# Reshaping a minibinder against an AcrR family regulator

The surface that concerned us lay on an AcrR family transcriptional regulator from Helcobacillus. It was mostly helical, running from a charged stretch near the amino terminus, across a mixture of aromatic, aliphatic and polar side chains, to a helix near the far end of the chain. Over it lay an 80-residue minibinder with two helices.

The target sequence: MTKRMPRAQRRAQLIDIATQKFGEKGFHPTSMENIASAAGITKPVLYQHFASKEDMYVAVIASIGEYLREQIASYSDFGGTTEDRVRAGVTMYFNLMATHRQTMQMFFGKEYISDDVHTEIRRIQDEGALAIAEVFTATRNVERRTALTLGRIFAGSIQSSAHQLADSGPDELHPDALQAAIDETVQLLTYGVMSFQGAPEFDDE

The starting binder: GDDDDDDDVKEAIKAKKIELKQLKKKMKKLIKQLAKQQKKVKDNGGGDDDDKKELRRIYMELMMAYYTYKYVAFKLRKLQ

The two are predicted to dock like this:
Amino acid sequence: MTKRMPRAQRRAQLIDIATQKFGEKGFHPTSMENIASAAGITKPVLYQHFASKEDMYVAVIASIGEYLREQIASYSDFGGTTEDRVRAGVTMYFNLMATHRQTMQMFFGKEYISDDVHTEIRRIQDEGALAIAEVFTATRNVERRTALTLGRIFAGSIQSSAHQLADSGPDELHPDALQAAIDETVQLLTYGVMSFQGAPEFDDE
Amino acid sequence: GDDDDDDDVKEAIKAKKIELKQLKKKMKKLIKQLAKQQKKVKDNGGGDDDDKKELRRIYMELMMAYYTYKYVAFKLRKLQ
Repeated sequence: MTKRMPRAQRRAQLIDIATQKFGEKGFHPTSMENIASAAGITKPVLYQHFASKEDMYVAVIASIGEYLREQIASYSDFGGTTEDRVRAGVTMYFNLMATHRQTMQMFFGKEYISDDVHTEIRRIQDEGALAIAEVFTATRNVERRTALTLGRIFAGSIQSSAHQLADSGPDELHPDALQAAIDETVQLLTYGVMSFQGAPEFDDE
Repeated sequence: GDDDDDDDVKEAIKAKKIELKQLKKKMKKLIKQLAKQQKKVKDNGGGDDDDKKELRRIYMELMMAYYTYKYVAFKLRKLQ
């Protein structure tokens, strides 16, 4: 008797394939048939997992958002100095931009799809900013409102810096240019963080 | 069929595991390179600007490999 793979495992594989196809050609040129063919399944089977191309695209964005939130949540436990923690977060975003450019461009909402899709993308982006706010709550002696504001500022500044580099010509993709952009972003954000008093039980360096 | 579905997911899992193994080997090489460059900087009394720049370059490559590893591991976890 052949054992079926769990539906969640198949859905995760389909998200991976969709990420590749949307990243290669963009949203509009990519069809549900293209993705089903790449997955070795029929279009009806694909629709059992995703009601529409739009729903699948949002699922791709949500997968990246989940990863980002998980990594960000771990930074309050990350050893080292304040600069080390800021560098870890900035480097993570720049790594994704350098190694998964099309995916991160999808996440940043560069291609217009529809107002409903972009509302969902913005919601997912804001969940990342709130994850950063939780790190501020854990590591700085600040009120919750201030942490939320700073989380959004951090997310926006890192996103803008990474996006600016990705839109530049090939020379900005060289390792030296990538490293310089990371160093500049880290320098700015670290000084900003150090301007807030450390939390009473957090060993701040 | 059902067997084809199982084989596709199992192949995706195997591909991710191979990628993680390759990234782990890359990180091990970079860790060794980092240690050698740290010793060079220390032996040269803190090193010159070129030695320090090379140290930062190696560290950056290691961190980039590390975050790629973390992302692939995340994707593998979702498949299992």

Every structure and every effect on binding described here was predicted by computer, and none was measured. Each mutant was made from the best design so far, which we will call the reference, and compared with it.

## Lys5, His60 and Leu74

Lysine in place of Asp5, histidine in place of Met60 and leucine in place of Phe74 brought a large predicted loss. In the reference, Asp5 formed a salt bridge with target Arg10, Met60 rested on target Gln179 and Ile182, and Phe74 lay against target Glu66, Tyr67 and Glu70. Reversing the charge beside an arginine may have hurt, but the mutant could not be placed reliably, so the cause stayed open.

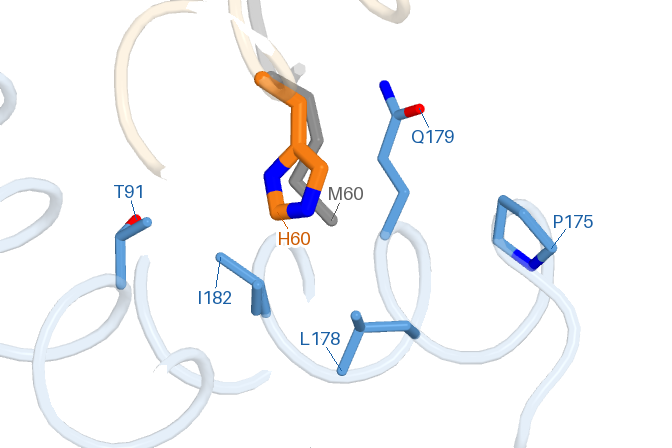
Histidine (orange) in place of Met60 (gray) near target Pro175, Gln179 and Ile182 (blue), with the mutant laid onto the earlier pose. These views use one predicted model apiece and draw its polar contacts as dashes; only those that persist from model to model count as bonds in the text.

## Gln60

With glutamine in place of Met60, the design was a better predicted binder and became the reference. The side chain left target Gln179 and Ile182 for Pro175 and Leu178, and formed a hydrogen bond with target Asn95. An amide can both donate and accept such bonds, which plausibly suited that partner. The effect spread: binder Arg56 gained a salt bridge to target Asp176, while binder Tyr67 and Thr68 lost hydrogen bonds to target Ala88 and Asn95, respectively.

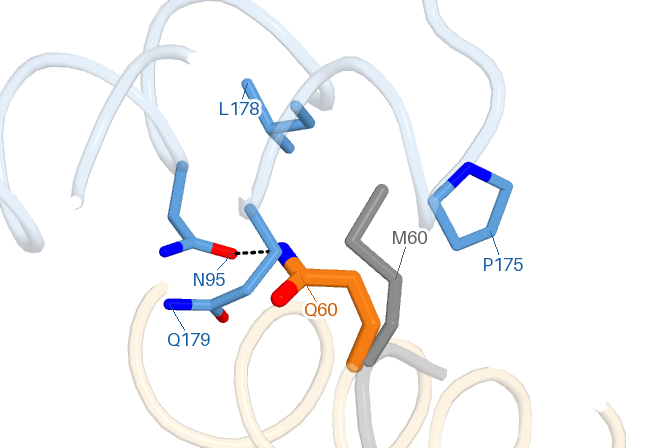
Glutamine in place of Met60 near target Asn95, Pro175 and Leu178, with the old binder laid onto the new pose.

## Gln8, Ser68 and Phe71

Glutamine in place of Asp8, serine in place of Thr68 and phenylalanine in place of Tyr71 gave a predicted gain, and all were kept. Position 8 traded a salt bridge with target Arg10 for contact with Gly40. Ser68 rested on target Thr99, without threonine's hydrogen bond to it or contact with target His100. Phe71 stayed against target Tyr67, Leu96 and His100, adding Thr103 and a backbone hydrogen bond to that tyrosine. A ring without a hydroxyl may have fitted this partly nonpolar site better, though no substitution could be credited alone.

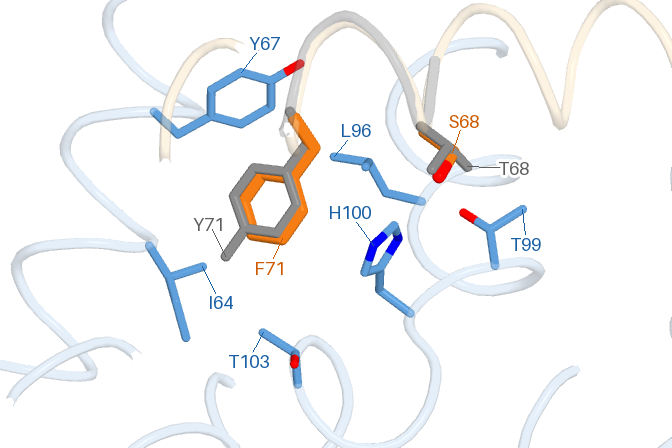
Phenylalanine in place of Tyr71 and serine in place of Thr68, with target Tyr67, Leu96, Thr99, His100 and Thr103.

## His5, Leu6 and His60

A mutant with histidine in place of Asp5, leucine in place of Asp6 and histidine in place of Gln60 was predicted to bind more weakly. His5 lay against target Arg10 and Ile41, while Leu6 gave up a salt bridge to target Arg4 and only grazed Gln9. His60 exchanged the hydrogen bond to target Asn95 for bonds to Gln179 and the Pro175 backbone. Removing acids beside a basic stretch, or letting go of the asparagine, could have been responsible.

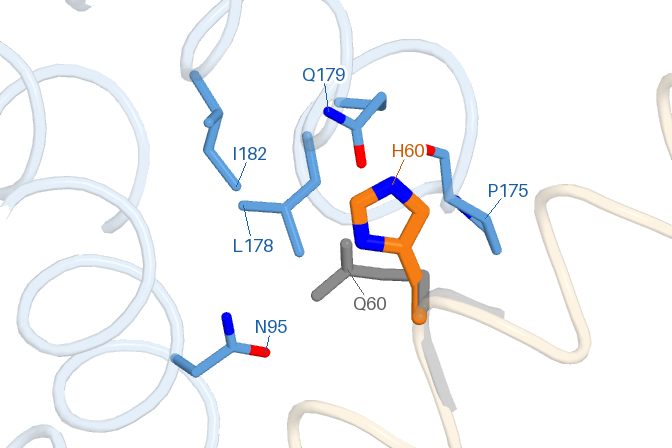
Histidine in place of Gln60, with target Asn95, Pro175, Leu178 and Gln179.

## Leu12 and Arg75

Leucine in place of Ala12 and arginine in place of Lys75 made a design predicted to bind more tightly, which took over as the reference. Where alanine had scarcely reached target Gln13, leucine settled against both Gln13 and Asp16. Arginine preserved the salt bridge to target Asp16 and also reached Thr19, so both larger side chains seemed to fill available space. Elsewhere, binder Ser68 gained a hydrogen bond to target His100, while binder Asp5 and Gln80 lost backbone hydrogen bonds.

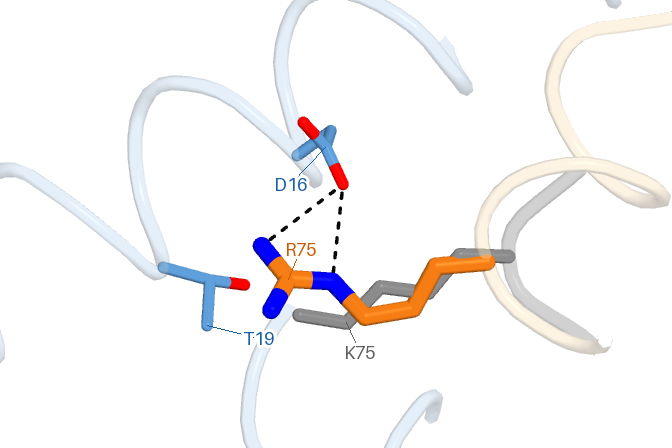
Arginine in place of Lys75, with target Asp16 and Thr19.

## Ile60, Phe61 and Arg74

Isoleucine in place of Gln60, phenylalanine in place of Glu61 and arginine in place of Phe74 produced a far poorer predicted binder. No dependable arrangement emerged, leaving only the old contacts as clues. Glu61 had hardly touched the target, but isoleucine could not supply Gln60's hydrogen bond to target Asn95, and arginine removed the aromatic ring lying on target Tyr67.

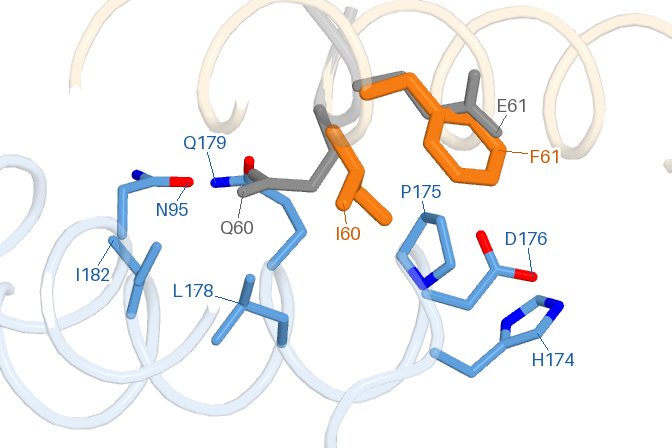
Isoleucine in place of Gln60 and phenylalanine in place of Glu61, laid onto the earlier pose near target Asn95, Pro175 and Leu178.

## Ala9, Ser53 and Glu64

For alanine in place of Val9, serine in place of Lys53 and glutamate in place of Met64, the result was a predicted loss. Ala9 still met target Met5 but fell short of Gln13, and position 53 remained peripheral. Glu64 lay on target Ala98 and Thr99, lacking methionine's contact with Leu178 and backbone hydrogen bond to Asn95. Reduced nonpolar contact at binder positions 9 and 64 was a reasonable explanation.

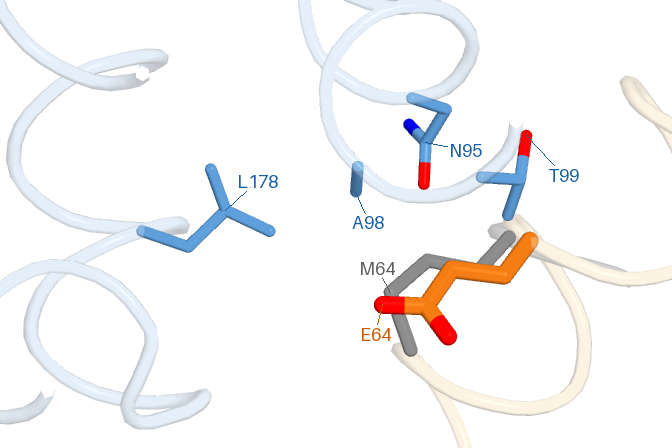
Glutamate in place of Met64, with target Asn95, Ala98, Thr99 and Leu178.

## His16 and Ala68

With histidine in place of Lys16 and alanine in place of Ser68, the binder was predicted to bind much more weakly. The salt bridge from position 16 to target Asp16 became a hydrogen bond, as suits a mostly neutral histidine. Ala68 still touched target Thr99 but had no hydroxyl to offer His100. Either polar interaction, or both, may have mattered greatly.

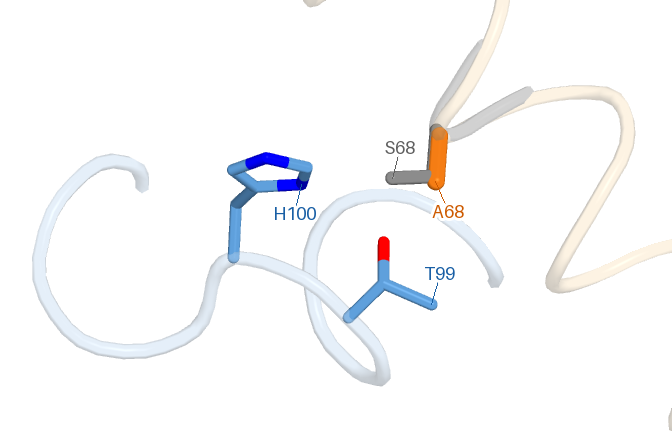
Alanine in place of Ser68, with target Thr99 and His100.

## Phe5, Ile8 and Phe79

Phenylalanine in place of Asp5, isoleucine in place of Gln8 and phenylalanine in place of Leu79 left predicted binding about unchanged, and the reference stood. Phe5 lost the salt bridge but spread across target Arg10, Gln13, Leu14, Ala39 and Ile41. Ile8 kept target Ala39 without Gly40, and Phe79 left target Ala12 and moved its backbone hydrogen bond from Gln9 to Gln13. The binder as a whole shifted, with new contacts apparently offsetting those surrendered.

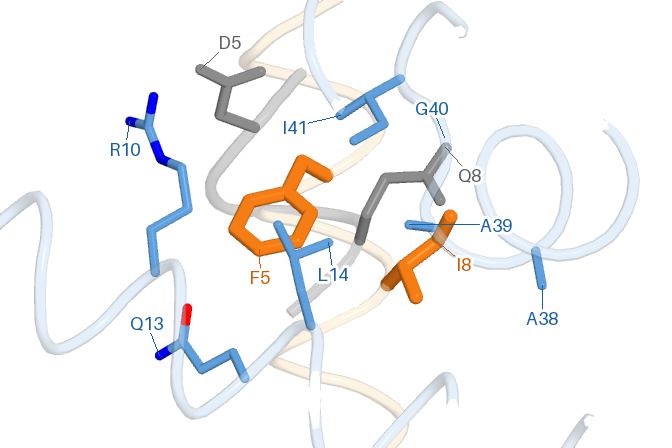
Phenylalanine in place of Asp5 and isoleucine in place of Gln8, with target Arg10, Gln13, Leu14, Ala39 and Ile41.

## Leu71 and Tyr74

Leucine in place of Phe71 and tyrosine in place of Phe74 yielded a poorer predicted binder. Leu71 occupied the same site but no longer reached target Thr103. Tyr74 formed a hydrogen bond with target Glu66, yet lost contact with Glu70. The links from binder Ser68 to target His100 and from binder Arg75 to target Asp16 also vanished, suggesting that the phenylalanines had helped seat the helix.

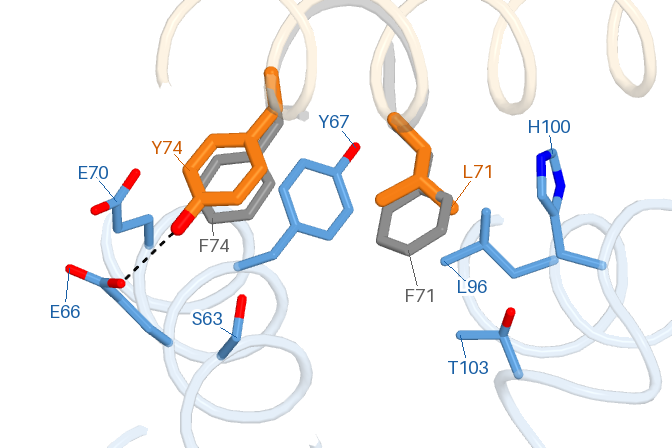
Leucine in place of Phe71 and tyrosine in place of Phe74, with target Glu66, Tyr67, Glu70, His100 and Thr103.

## Tyr56 and Asp71

Tyrosine in place of Arg56, together with aspartate in place of Phe71, led to a large predicted loss. The mutant's position on the target was too uncertain to interpret. In the reference, Arg56 only brushed target Asp176, whereas Phe71 nestled among target Tyr67, Leu96, His100 and Thr103. Putting a short, charged side chain there was the likelier cause, since burying a carboxylate is costly.

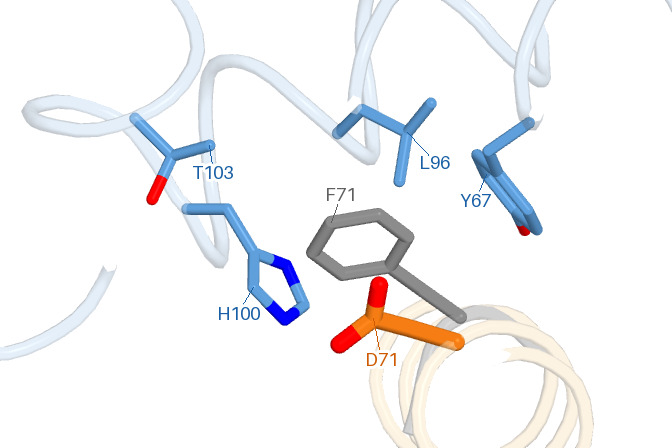
Aspartate in place of Phe71, with target Tyr67, Leu96, His100 and Thr103.

## Trp67, Ile71 and Tyr74

The mutant with tryptophan in place of the binder's Tyr67, isoleucine in place of Phe71 and tyrosine in place of Phe74 was predicted to bind far more weakly. Despite its size, Trp67 lost target Thr91, keeping Met92 and Asn95. Ile71 missed target Thr103, Tyr74 again bonded to target Glu66, and binder Ser68 and Arg75 again lost their polar links. The bulky indole or branched isoleucine may have deepened the loss, but the contacts did not settle which.

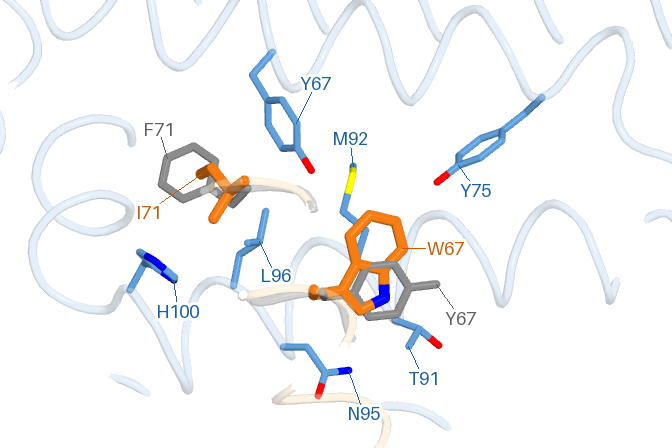
Tryptophan in place of binder Tyr67 and isoleucine in place of Phe71, with target Tyr67, Thr91, Met92, Asn95 and Leu96.

## Gly60 and Asn79

Glycine in place of Gln60 and asparagine in place of Leu79 made a much poorer predicted binder. Without a side chain, position 60 lost its hold on target Asn95, Pro175 and Leu178, and glycine may also have loosened the helix. Asn79 added hydrogen bonds to target Gln13 and Asp16 but no longer covered Ala12. The bond from binder Ser68 to target His100 disappeared too, and the new contacts evidently did not compensate.

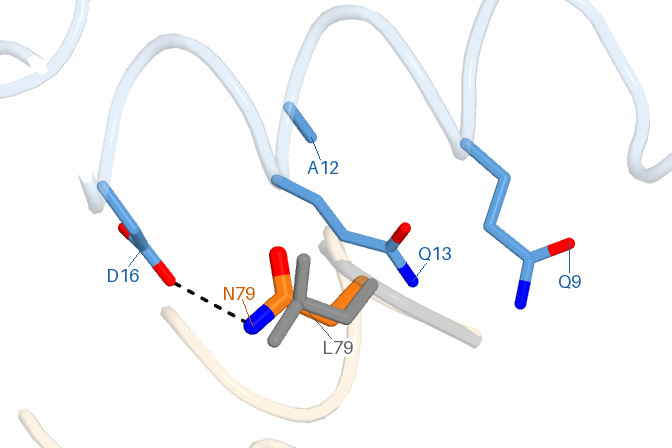
Asparagine in place of Leu79, with target Gln9, Ala12, Gln13 and Asp16.

## Glu6, Arg9 and Ile78

Glutamate in place of Asp6, arginine in place of Val9 and isoleucine in place of Lys78 amounted to a predicted loss. Arg9 kept valine's partners and added target Gln9. However, Glu6 did not retain the salt bridge to target Lys3, and Ile78 could not form the one to target Glu66. Those missing charge pairs probably outweighed the added contact.

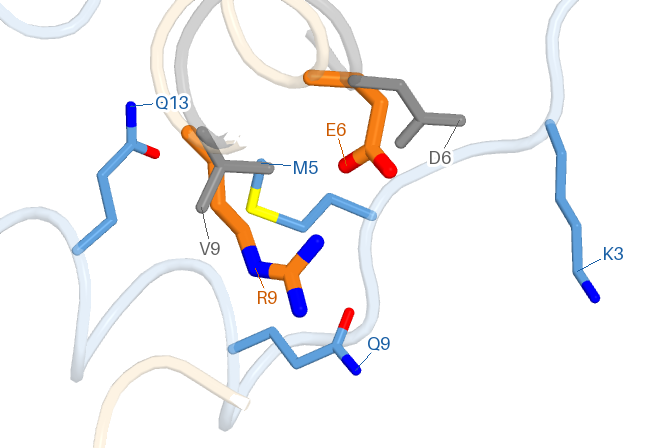
Arginine in place of Val9 and glutamate in place of Asp6, with target Lys3, Met5, Gln9 and Gln13.

## Glu6, Ile61 and Leu71

Given glutamate in place of Asp6, isoleucine in place of Glu61 and leucine in place of Phe71, the design was predicted to bind more weakly. Glu6 again lost the salt bridge to target Lys3 despite keeping its charge, and Ile61 found no lasting partner. Leu71 once more missed target Thr103, while binder Ser68 lost its bond to target His100. The repetition suggested that side-chain shape mattered at both positions 6 and 71.

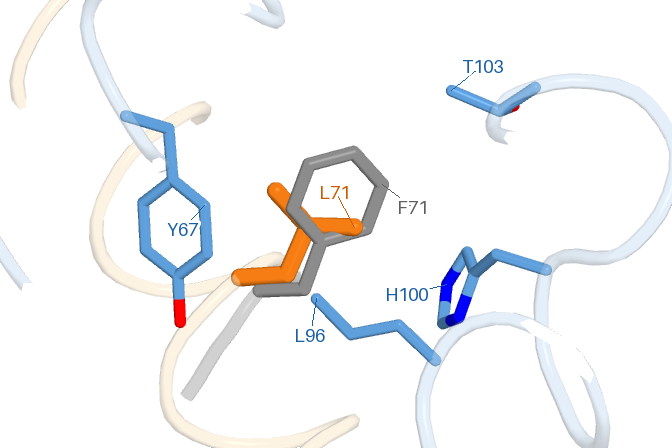
Leucine in place of Phe71, with target Tyr67, Leu96, His100 and Thr103.

## The resulting design and the target's preferences

The best design carried Gln8, Leu12, Gln60, Ser68, Phe71 and Arg75. It was a far better predicted binder than the start, and its interface was modelled with confidence.

Its sequence: GDDDDDDQVKELIKAKKIELKQLKKKMKKLIKQLAKQQKKVKDNGGGDDDDKKELRRIYQELMMAYYSYKFVAFRLRKLQ

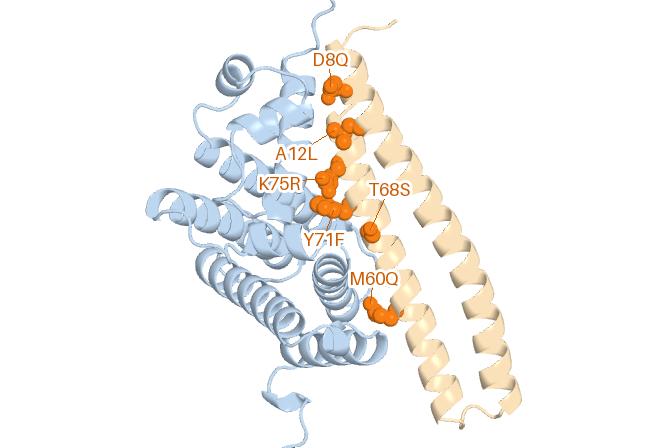
The whole final complex, with the target in pale blue, the binder in pale orange and the side chains that differ from the start as orange spheres.

So what did this target want? Along the binder's second helix, the predictions favored a nonpolar and aromatic face of Met64, Tyr67, Phe71, Phe74 and Leu79, with Phe71 reaching target Thr103. Within that face they favored well-placed polar groups: glutamine at 60 for target Asn95, and serine at 68 for target His100. Only Gln60 was tested alone, so the other preferences were inferred from combinations.

Around this core, the predictions favored complementary charges: binder Lys16 and Arg75 for target Asp16, binder Arg77 and Lys78 for target Glu70 and Glu66, and binder Asp6 for target Lys3. On the first helix, aliphatic Val9 and Leu12 covered target Gln13, while position 5 tolerated an aromatic ring in one combination. The predictions went against mutants that put an aliphatic or acidic residue at 71, replaced Phe74, put histidine, isoleucine or glycine at 60, or gave up the salt bridges to target Asp16 and Glu66.